Side-chain changes in a minibinder against a GNAT family acetyltransferase

The target is a GNAT family acetyltransferase from Gammaproteobacteria.

Target sequence: MELEIRAAKKSDFGAISEIFDHPTVVAQSSQHPYLGIERISNLLDDKDDSLILLVAELEERIQGYICINLNTKPRAKHVASFGMAIHPNSHGKGIGSILLEETINMADNWLNIIRLELEVYTDNEHGIYLYKKFGFKVEGESKFASFKDGAYAGLYRMARIHPKFHQALRIED

Starting binder, the first template: SRRYYLMMEAKKDEKEQLEELKKLIKENGLVEYLKGLSDFSEEDLEEFEDFESLKKFLEKNGLKLREGDKSIFVAVPKNPR

The predicted pose of the binder on its target:
Amino acid sequence: MELEIRAAKKSDFGAISEIFDHPTVVAQSSQHPYLGIERISNLLDDKDDSLILLVAELEERIQGYICINLNTKPRAKHVASFGMAIHPNSHGKGIGSILLEETINMADNWLNIIRLELEVYTDNEHGIYLYKKFGFKVEGESKFASFKDGAYAGLYRMARIHPKFHQALRIED
Amino acid sequence: SRRYYLMMEAKKDEKEQLEELKKLIKENGLVEYLKGLSDFSEEDLEEFEDFESLKKFLEKNGLKLREGDKSIFVAVPKNPR
């Protein structure tokens, strides 16, 4: 099977929107700073330069995306966040790992990002495991931060620091 | 710009996984690609007897493997078509 990682284009909107319609995706979609369908539409019309949207196309079908939110504040341009979703039919294929790896490569080597951050529900065991595998560390928890599916959940704040700056973090080793 | 990967299912049996990787290489024009970089033939491909030795050879020639829980990806320099 062939997988392509590429920038999203306008014709991808329907497929990306369809991923958002799945209940399991919605329940685990805390990585986006409220990236609504309108923001995705604006990005695809070249109206929001602070977002980079990559898609994973498996056998000519969009099966996942990652949205990178570049910080627009002058004092924080070295900081970015992201959100990611994988179509339920493509869970367990490692597409999330590929999207995350490409995002890290862009952040480290092209976007001049020192700090790559996210928020994840404390009950999202698969997401937490994936992020830790790629060097993200929990920096804090907002307890009772959300009510979802009839229960309260906390939010972890996780971040990855560019390896070039790990000497500045020596006390953590 | 764009990143291209060839995907195969990860196999628990190493012999099956080796044969799947050989199949992936043959079916996607990678023998011809490797001929352009080295003195490589389909007979040379069939002489590999274990997955790790073939993996190391591919990586030495710029075809990096990424092994997931259920899938193996081979990063390729261009659309295999």
């Amino acid at each position: 099977m062939e997988l392509e990682i590429r920038a999203a284009k306008k014709s991808d909107f329907g497929a990306i929107s369809e991923i958002f319609d799945h209940p399991t995706v919605v329940a685990q979609s805390s990585q986006h700073p409220y990236l609504g369908i309108e923001r995705i539409s604006n990005l695809l019309d070249d109206k929001d330069d602070s977002l980079i949207l990559l898609v994973a196309e498996l056998e000519e079908r969009i099966q996942g995306y990652i949205c990178i939110n570049l910080n627009t504040k002058p004092r924080a341009k070295h900081v970015a966040s992201f959100g990611m979703a994988i179509h339920p039919n493509s869970h367990g294929k490692g597409i999330g790992s590929i999207l995350l790896e490409e995002t890290i490569n862009m952040a480290d080597n092209w976007l001049n990002i020192i700090r790559l951050e996210l928020e994840v529900y404390t009950d999202n065991e698969h997401g937490i495991y994936l992020y830790k595998k790629f060097g993200f560390k929990v920096e804090g928890e907002s307890k009772f931060a959300s009510f979802k599916d009839g229960a309260y959940a906390g939010l972890y704040r996780m971040a990855r620091i560019h390896p070039k700056f790990h000497q500045a973090l020596r006390i953590e080793d | 710009s764009r990143r291209y990967y060839l995907m195969m299912e990860a196999k628990k049996d190493e012999k099956e996984q080796l044969e799947e990787l050989k199949k992936l290489i043959k079916e996607n024009g990678l023998v011809e690609y490797l001929k352009g970089l080295s003195d490589f033939s389909e007979e040379d491909l069939e002489e590999f007897e274990d997955f790790e030795s073939l993996k190391k050879f591919l990586e030495k020639n710029g075809l990096k493997l990424r092994e997931g829980d259920k899938s193996i990806f081979v990063a390729v320099p261009k659309n295999p078509r």

Every structure and binding outcome here is a computed prediction, and none has been checked by experiment.

Mutant 1. Problem: Binder Tyr5, in the first strand, shares a backbone hydrogen bond with target Leu3 and rests against Leu3, Ile5 and Ile98. What follows from changing tyrosine 5 to methionine? Solution: Computed binding goes down, and no reliable complex emerges. Methionine is hydrophobic, but probably cannot cover this patch as the flat ring does.

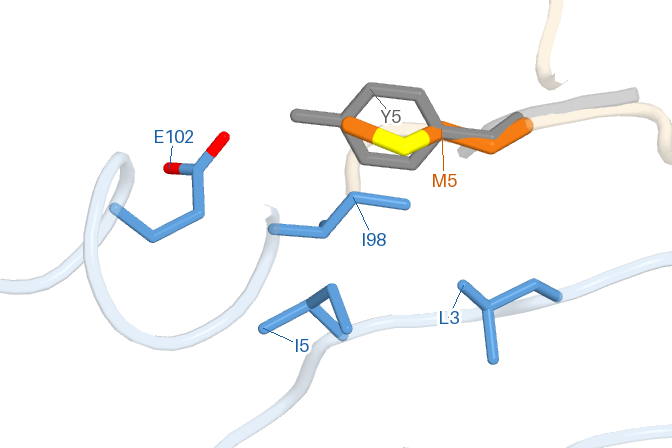
Tyrosine 5 (gray) to methionine (orange), with target Leu3, Ile5, Ile98 and Glu102 in blue. Dashes in these pictures mark polar contacts in a single prediction; the text goes by what most predictions agree on, which may be fewer bonds.

Mutant 2. Problem: Binder Phe73, in the third strand, joins Tyr5 against target Leu3 and Ile98. What if we change tyrosine 5 to histidine and phenylalanine 73 to glutamate? Solution: The pair is predicted to impair binding, leaving the binder's placement uncertain. Polar groups likely suit this greasy surface poorly, though neither change can be blamed alone.

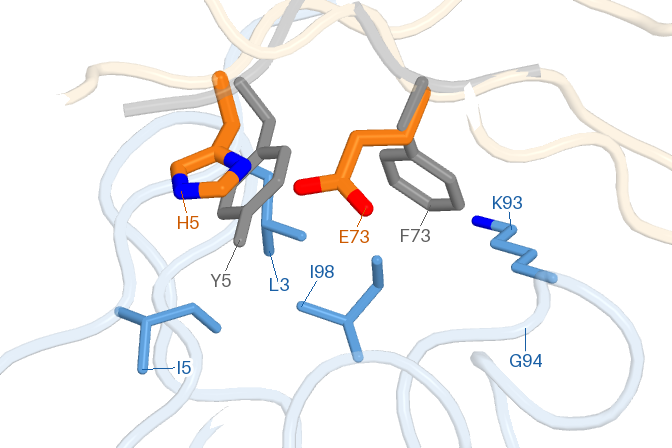
Tyrosine 5 to histidine and phenylalanine 73 to glutamate, overlaid on the template's pose near target Leu3, Ile5 and Ile98.

Mutant 3. Problem: Does changing tyrosine 5 to arginine suit the spot against target Leu3, Ile5 and Ile98? Solution: The mutant underperforms in silico and finds no convincing position. Arginine's long stem apparently cannot make up for losing the ring and bringing a charge among hydrocarbons.

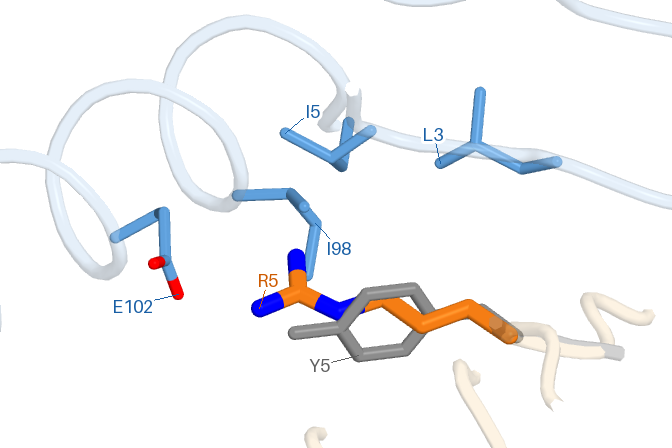
Tyrosine 5 to arginine, overlaid on the template's pose near target Leu3, Ile5, Ile98 and Glu102.

Mutant 4. Problem: Binder Arg2, in a loop, forms a salt bridge with target Glu4 and lies against Arg6. How does changing arginine 2 to threonine fare? Solution: Computed binding is about the same, so the template stays. Thr2 touches target Glu4, and binder Tyr4 gains a hydrogen bond to that glutamate. The salt bridge seems dispensable.

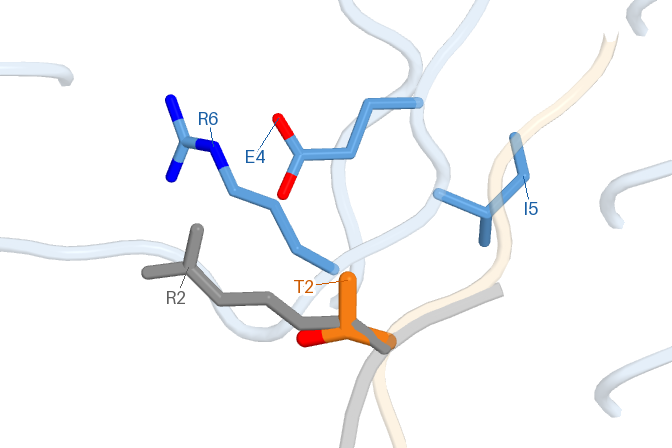
Arginine 2 to threonine, with target Glu4, Ile5 and Arg6.

Mutant 5. Problem: In the binder's first strand, Leu6 grazes target Met1 and Glu2, while Met7 pairs its backbone with target Met1 and contacts both Met1 and Leu58. What comes of changing leucine 6 to glutamate and methionine 7 to aspartate? Solution: A predicted loss, with no dependable arrangement. The new acids may repel target Glu2 or sacrifice hydrophobic contact, but their effects cannot be separated.

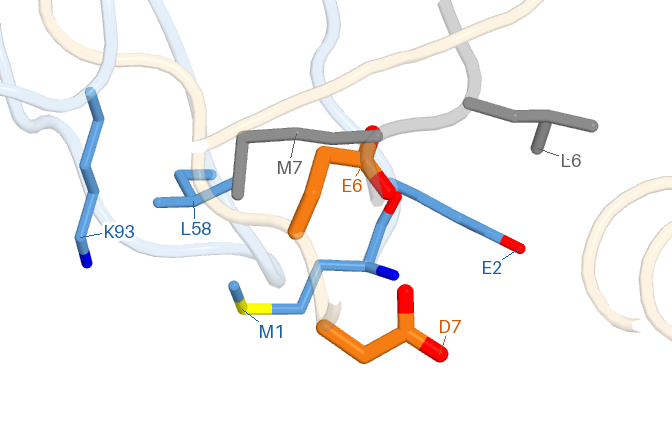
Leucine 6 to glutamate and methionine 7 to aspartate, overlaid on the template's pose near target Met1, Glu2 and Leu58.

Mutant 6. Problem: Binder Asn79, in a loop, only brushes target Glu2. What does changing asparagine 79 to tyrosine do? Solution: Predicted binding holds roughly level, and the change is not kept. Tyr79 makes no lasting target contact, suggesting a peripheral position. Elsewhere, binder Tyr4 and Tyr5 gain hydrogen bonds to target Glu4 and Glu102 respectively, while binder Arg66 loses touch with target Ile98.

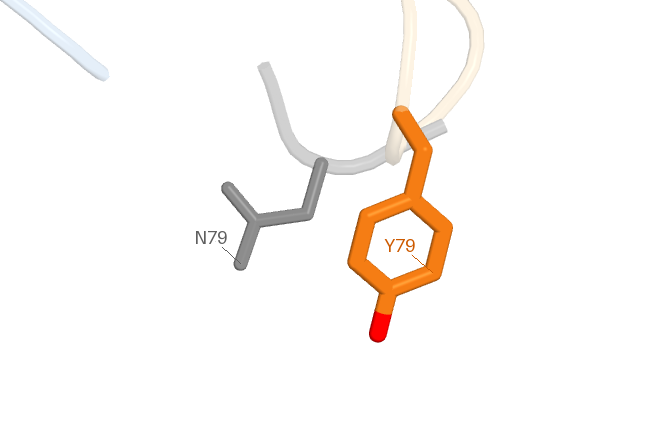
Asparagine 79 to tyrosine, with the template overlaid on the mutant's pose and no target residue near enough to draw.

Mutant 7. Problem: Binder Met7 nestles against target Met1 and Leu58. How does the site take a change of methionine 7 to phenylalanine? Solution: It is predicted to diminish binding, and the complex becomes uncertain. Hydrophobicity alone seems insufficient, since a flexible chain may fit where a rigid ring cannot.

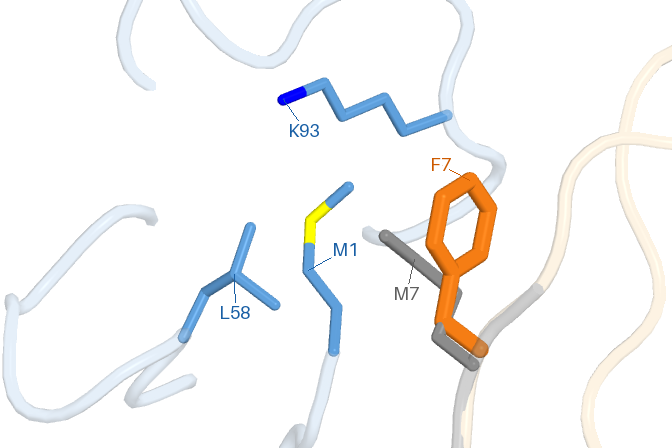
Methionine 7 to phenylalanine, with target Met1, Leu58 and Lys93.

Mutant 8. Problem: Binder Phe73 covers target Leu3 and Ile98. What happens on changing phenylalanine 73 to leucine? Solution: Computed binding drops, without a trustworthy placement. The smaller side chain probably fills less of the space over these residues.

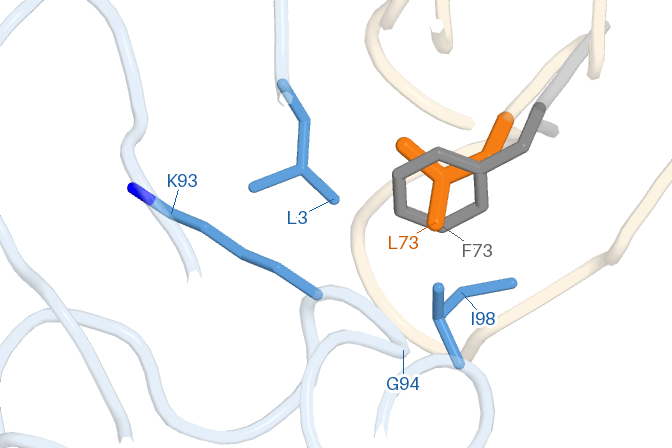
Phenylalanine 73 to leucine, with target Leu3, Lys93, Gly94 and Ile98.

Mutant 9. Problem: Return to binder Arg2, bridged to target Glu4 and lying against Arg6. What about changing arginine 2 to asparagine? Solution: This is predicted to improve binding, and the mutant becomes the template. Asn2 only skims target Glu4, Ile5 and Arg6. Removing a positive charge beside Arg6 might help, but threonine does that too, so the contacts leave the gain unexplained.

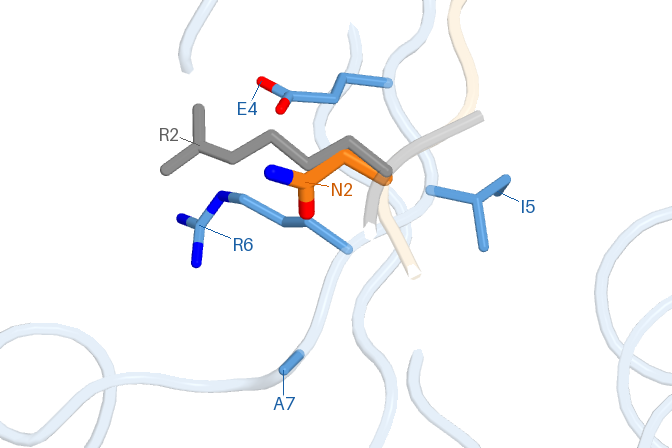
Arginine 2 to asparagine, with target Glu4, Ile5, Arg6 and Ala7.

Mutant 10. Problem: Ser1, at the binder's tip, makes glancing contact with target Ile5 and Glu102. Which way does changing serine 1 to isoleucine take us? Solution: Computed binding goes down, and the binder has no assured position. Such faint original contacts offer little explanation.

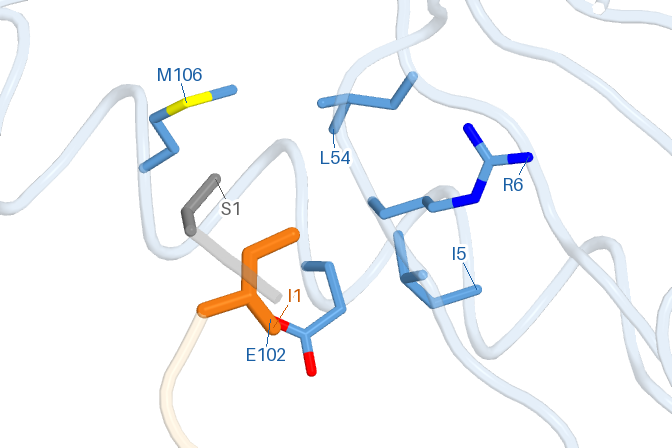
Serine 1 to isoleucine, with target Ile5, Arg6, Leu54, Glu102 and Met106.

Mutant 11. Problem: Binder Tyr5 still lies across target Leu3, Ile5 and Ile98. What if we enlarge the ring, changing tyrosine 5 to tryptophan? Solution: The predicted loss is large, and no reliable complex forms. The patch seems to need a particular shape, which the double ring may overfill.

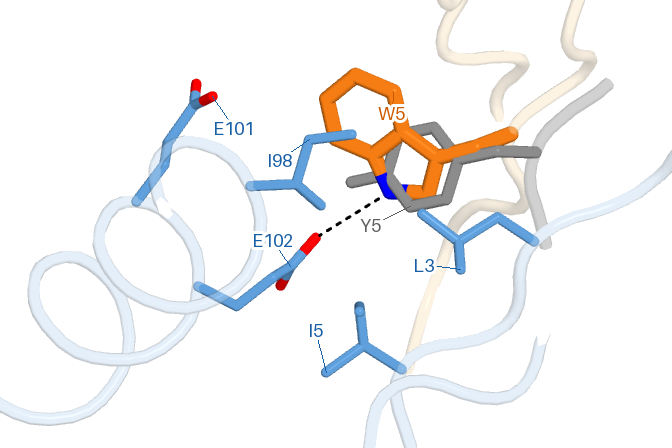
Tyrosine 5 to tryptophan, with target Leu3, Ile5, Ile98, Glu101 and Glu102.

Mutant 12. Problem: Binder Ser1 grazes target Ile5 and Glu102, and binder Tyr5 covers the hydrophobic patch. Suppose we change serine 1 to asparagine and tyrosine 5 to alanine? Solution: The mutant underperforms badly in silico, with its docking unresolved. Losing the ring is a plausible cause, given the other Tyr5 mutants, but Asn1 may contribute.

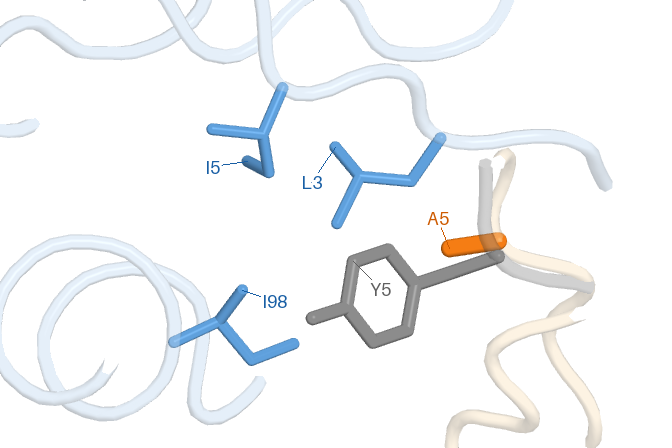
Tyrosine 5 to alanine, overlaid on the template's pose near target Leu3, Ile5 and Ile98.

Mutant 13. Problem: Binder Asn2 skims target Glu4, Ile5 and Arg6, while binder Met7 now meets target Met1, Leu58 and Lys93. What results from changing asparagine 2 to tyrosine and methionine 7 to tryptophan? Solution: Computed binding falls steeply, and no credible placement remains. Crowding at position 7 would agree with the phenylalanine result, although this pair does not isolate it.

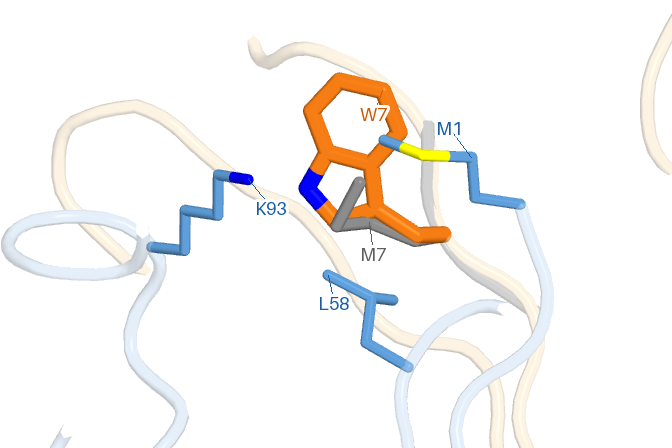
Methionine 7 to tryptophan, overlaid on the template's pose near target Met1, Leu58 and Lys93.

Mutant 14. Problem: In this template, binder Leu6 leans on target Glu2. How does changing leucine 6 to aspartate turn out? Solution: It is predicted to impair binding severely, leaving the complex ill defined. An acid may repel Glu2, and aspartate is also a poor strand former.

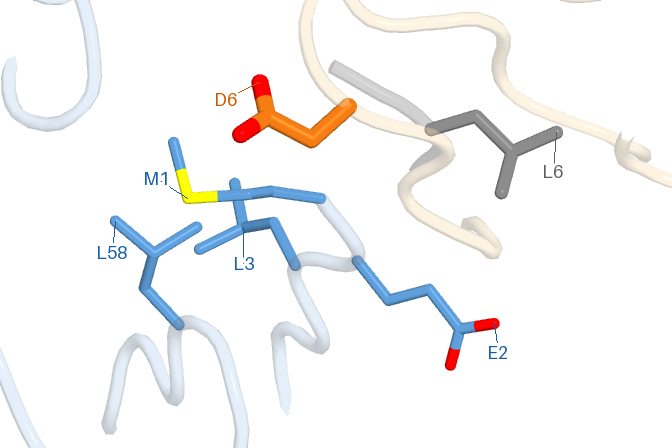
Leucine 6 to aspartate, overlaid on the template's pose near target Met1, Glu2, Leu3 and Leu58.

Mutant 15. Problem: Binder Arg66, in the second strand, lies against target Ile98 and Glu101, forming a salt bridge with the latter. What do we expect from changing arginine 66 to phenylalanine? Solution: A large predicted gain makes this the new template. Phe66 rests on target Ser97, Ile98 and Glu101, and covering this helix with a ring is probably worth more than the salt bridge.

The binder's opening residues also adjust. Ser1 settles against target Ile5, Arg3 trades its backbone hydrogen bond with target Ile5 for a salt bridge with Glu101, and Tyr4 shifts from target Glu4 to Glu2.

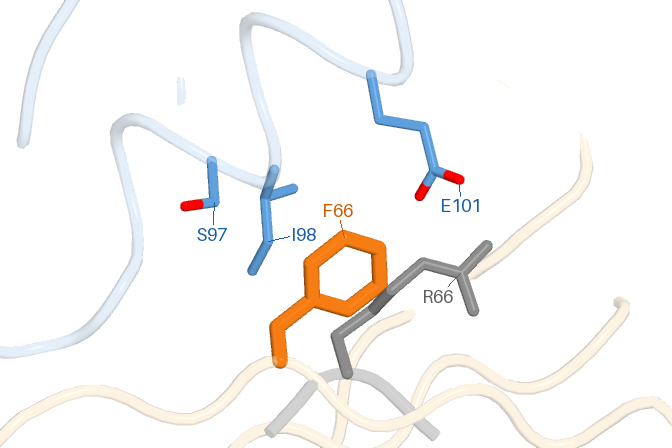
Arginine 66 to phenylalanine, with target Ser97, Ile98 and Glu101.

Mutant 16. Problem: Binder Phe73 now contacts target Leu3, Lys93, Ile95 and Ile98. What is the effect of changing phenylalanine 73 to glycine? Solution: Computed binding goes far down. Gly73 makes no steady target contact, presumably leaving a cavity. Binder Met7 reaches target Leu3 and binder Ser71 hydrogen-bonds to the backbone of target Lys93, while binder Lys70 loses its hydrogen bond to the backbone of target His91.

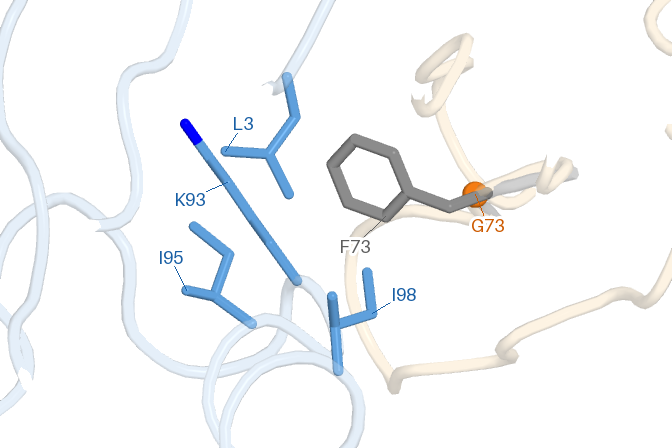
Phenylalanine 73 to glycine, with target Leu3, Lys93, Ile95 and Ile98.

Mutant 17. Problem: Binder Tyr4, in the first strand, touches target Glu2, and binder Ser71, in the third, touches target Lys93. What if we change tyrosine 4 to arginine and serine 71 to alanine? Solution: Together they are predicted to boost binding, and both are kept. Arg4 retains the Glu2 contact and adds a salt bridge, while Ala71 stays against Lys93. Binder Met7 regains contact with target Lys93, and binder Lys78 loses a salt bridge with target Glu4. Charge pairing or a less polar contact could explain the gain, but neither change is tested alone.

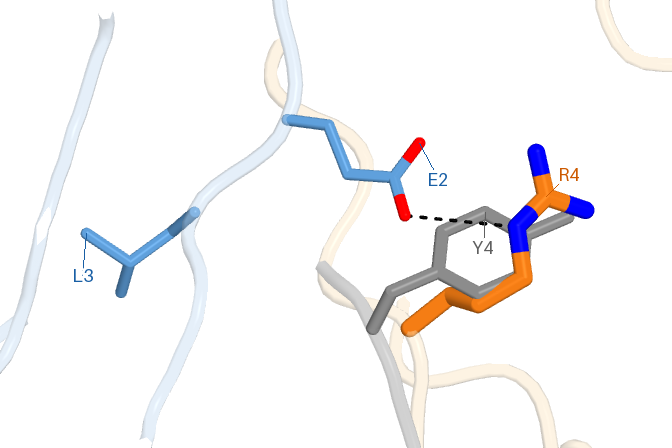
Tyrosine 4 to arginine, with target Glu2 and Leu3.

The best design overall is mutant 17, which far outperforms the starting binder in silico. It carries arginine 2 to asparagine, tyrosine 4 to arginine, arginine 66 to phenylalanine and serine 71 to alanine.

Final sequence: SNRRYLMMEAKKDEKEQLEELKKLIKENGLVEYLKGLSDFSEEDLEEFEDFESLKKFLEKNGLKLFEGDKAIFVAVPKNPR

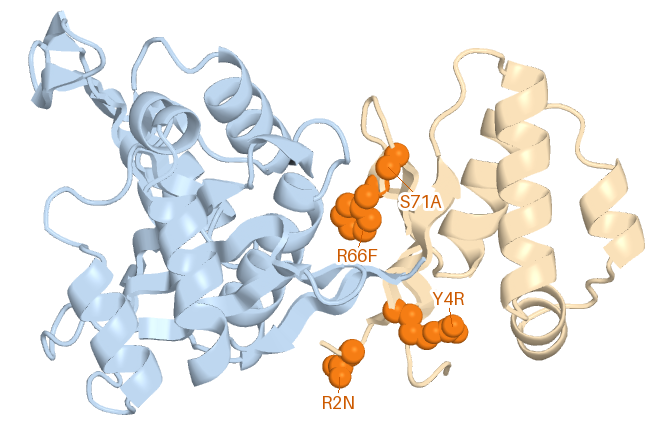
The final complex, with the target pale blue, the binder pale orange and side chains that differ from the start as orange spheres.

What, then, does this target want? The predictions favor a binder strand whose backbone pairs with target Met1 and Leu3, together with well-fitted hydrophobic side chains around target Leu3 and Ile98. On the binder, that means tyrosine at 5, flexible methionine at 7 and phenylalanine at 73, each preferred to every replacement tried, plus phenylalanine at 66 against the target helix.

Around this core, the favored model has binder Arg4 pairing with target Glu2, and binder Arg3 and Lys64 with target Glu101. Binder Ser1 and Tyr5 hydrogen-bond to target Glu102, and binder Asp69 and Lys70 hold the backbone of the target's His91–Gly92 loop. Asparagine does best at binder position 2, for unclear reasons.

On the binder, the predictions argue against acids at 6, bulky rings at 7, isoleucine at 1, smaller residues at 73, and either shrinking or enlarging the ring at 5.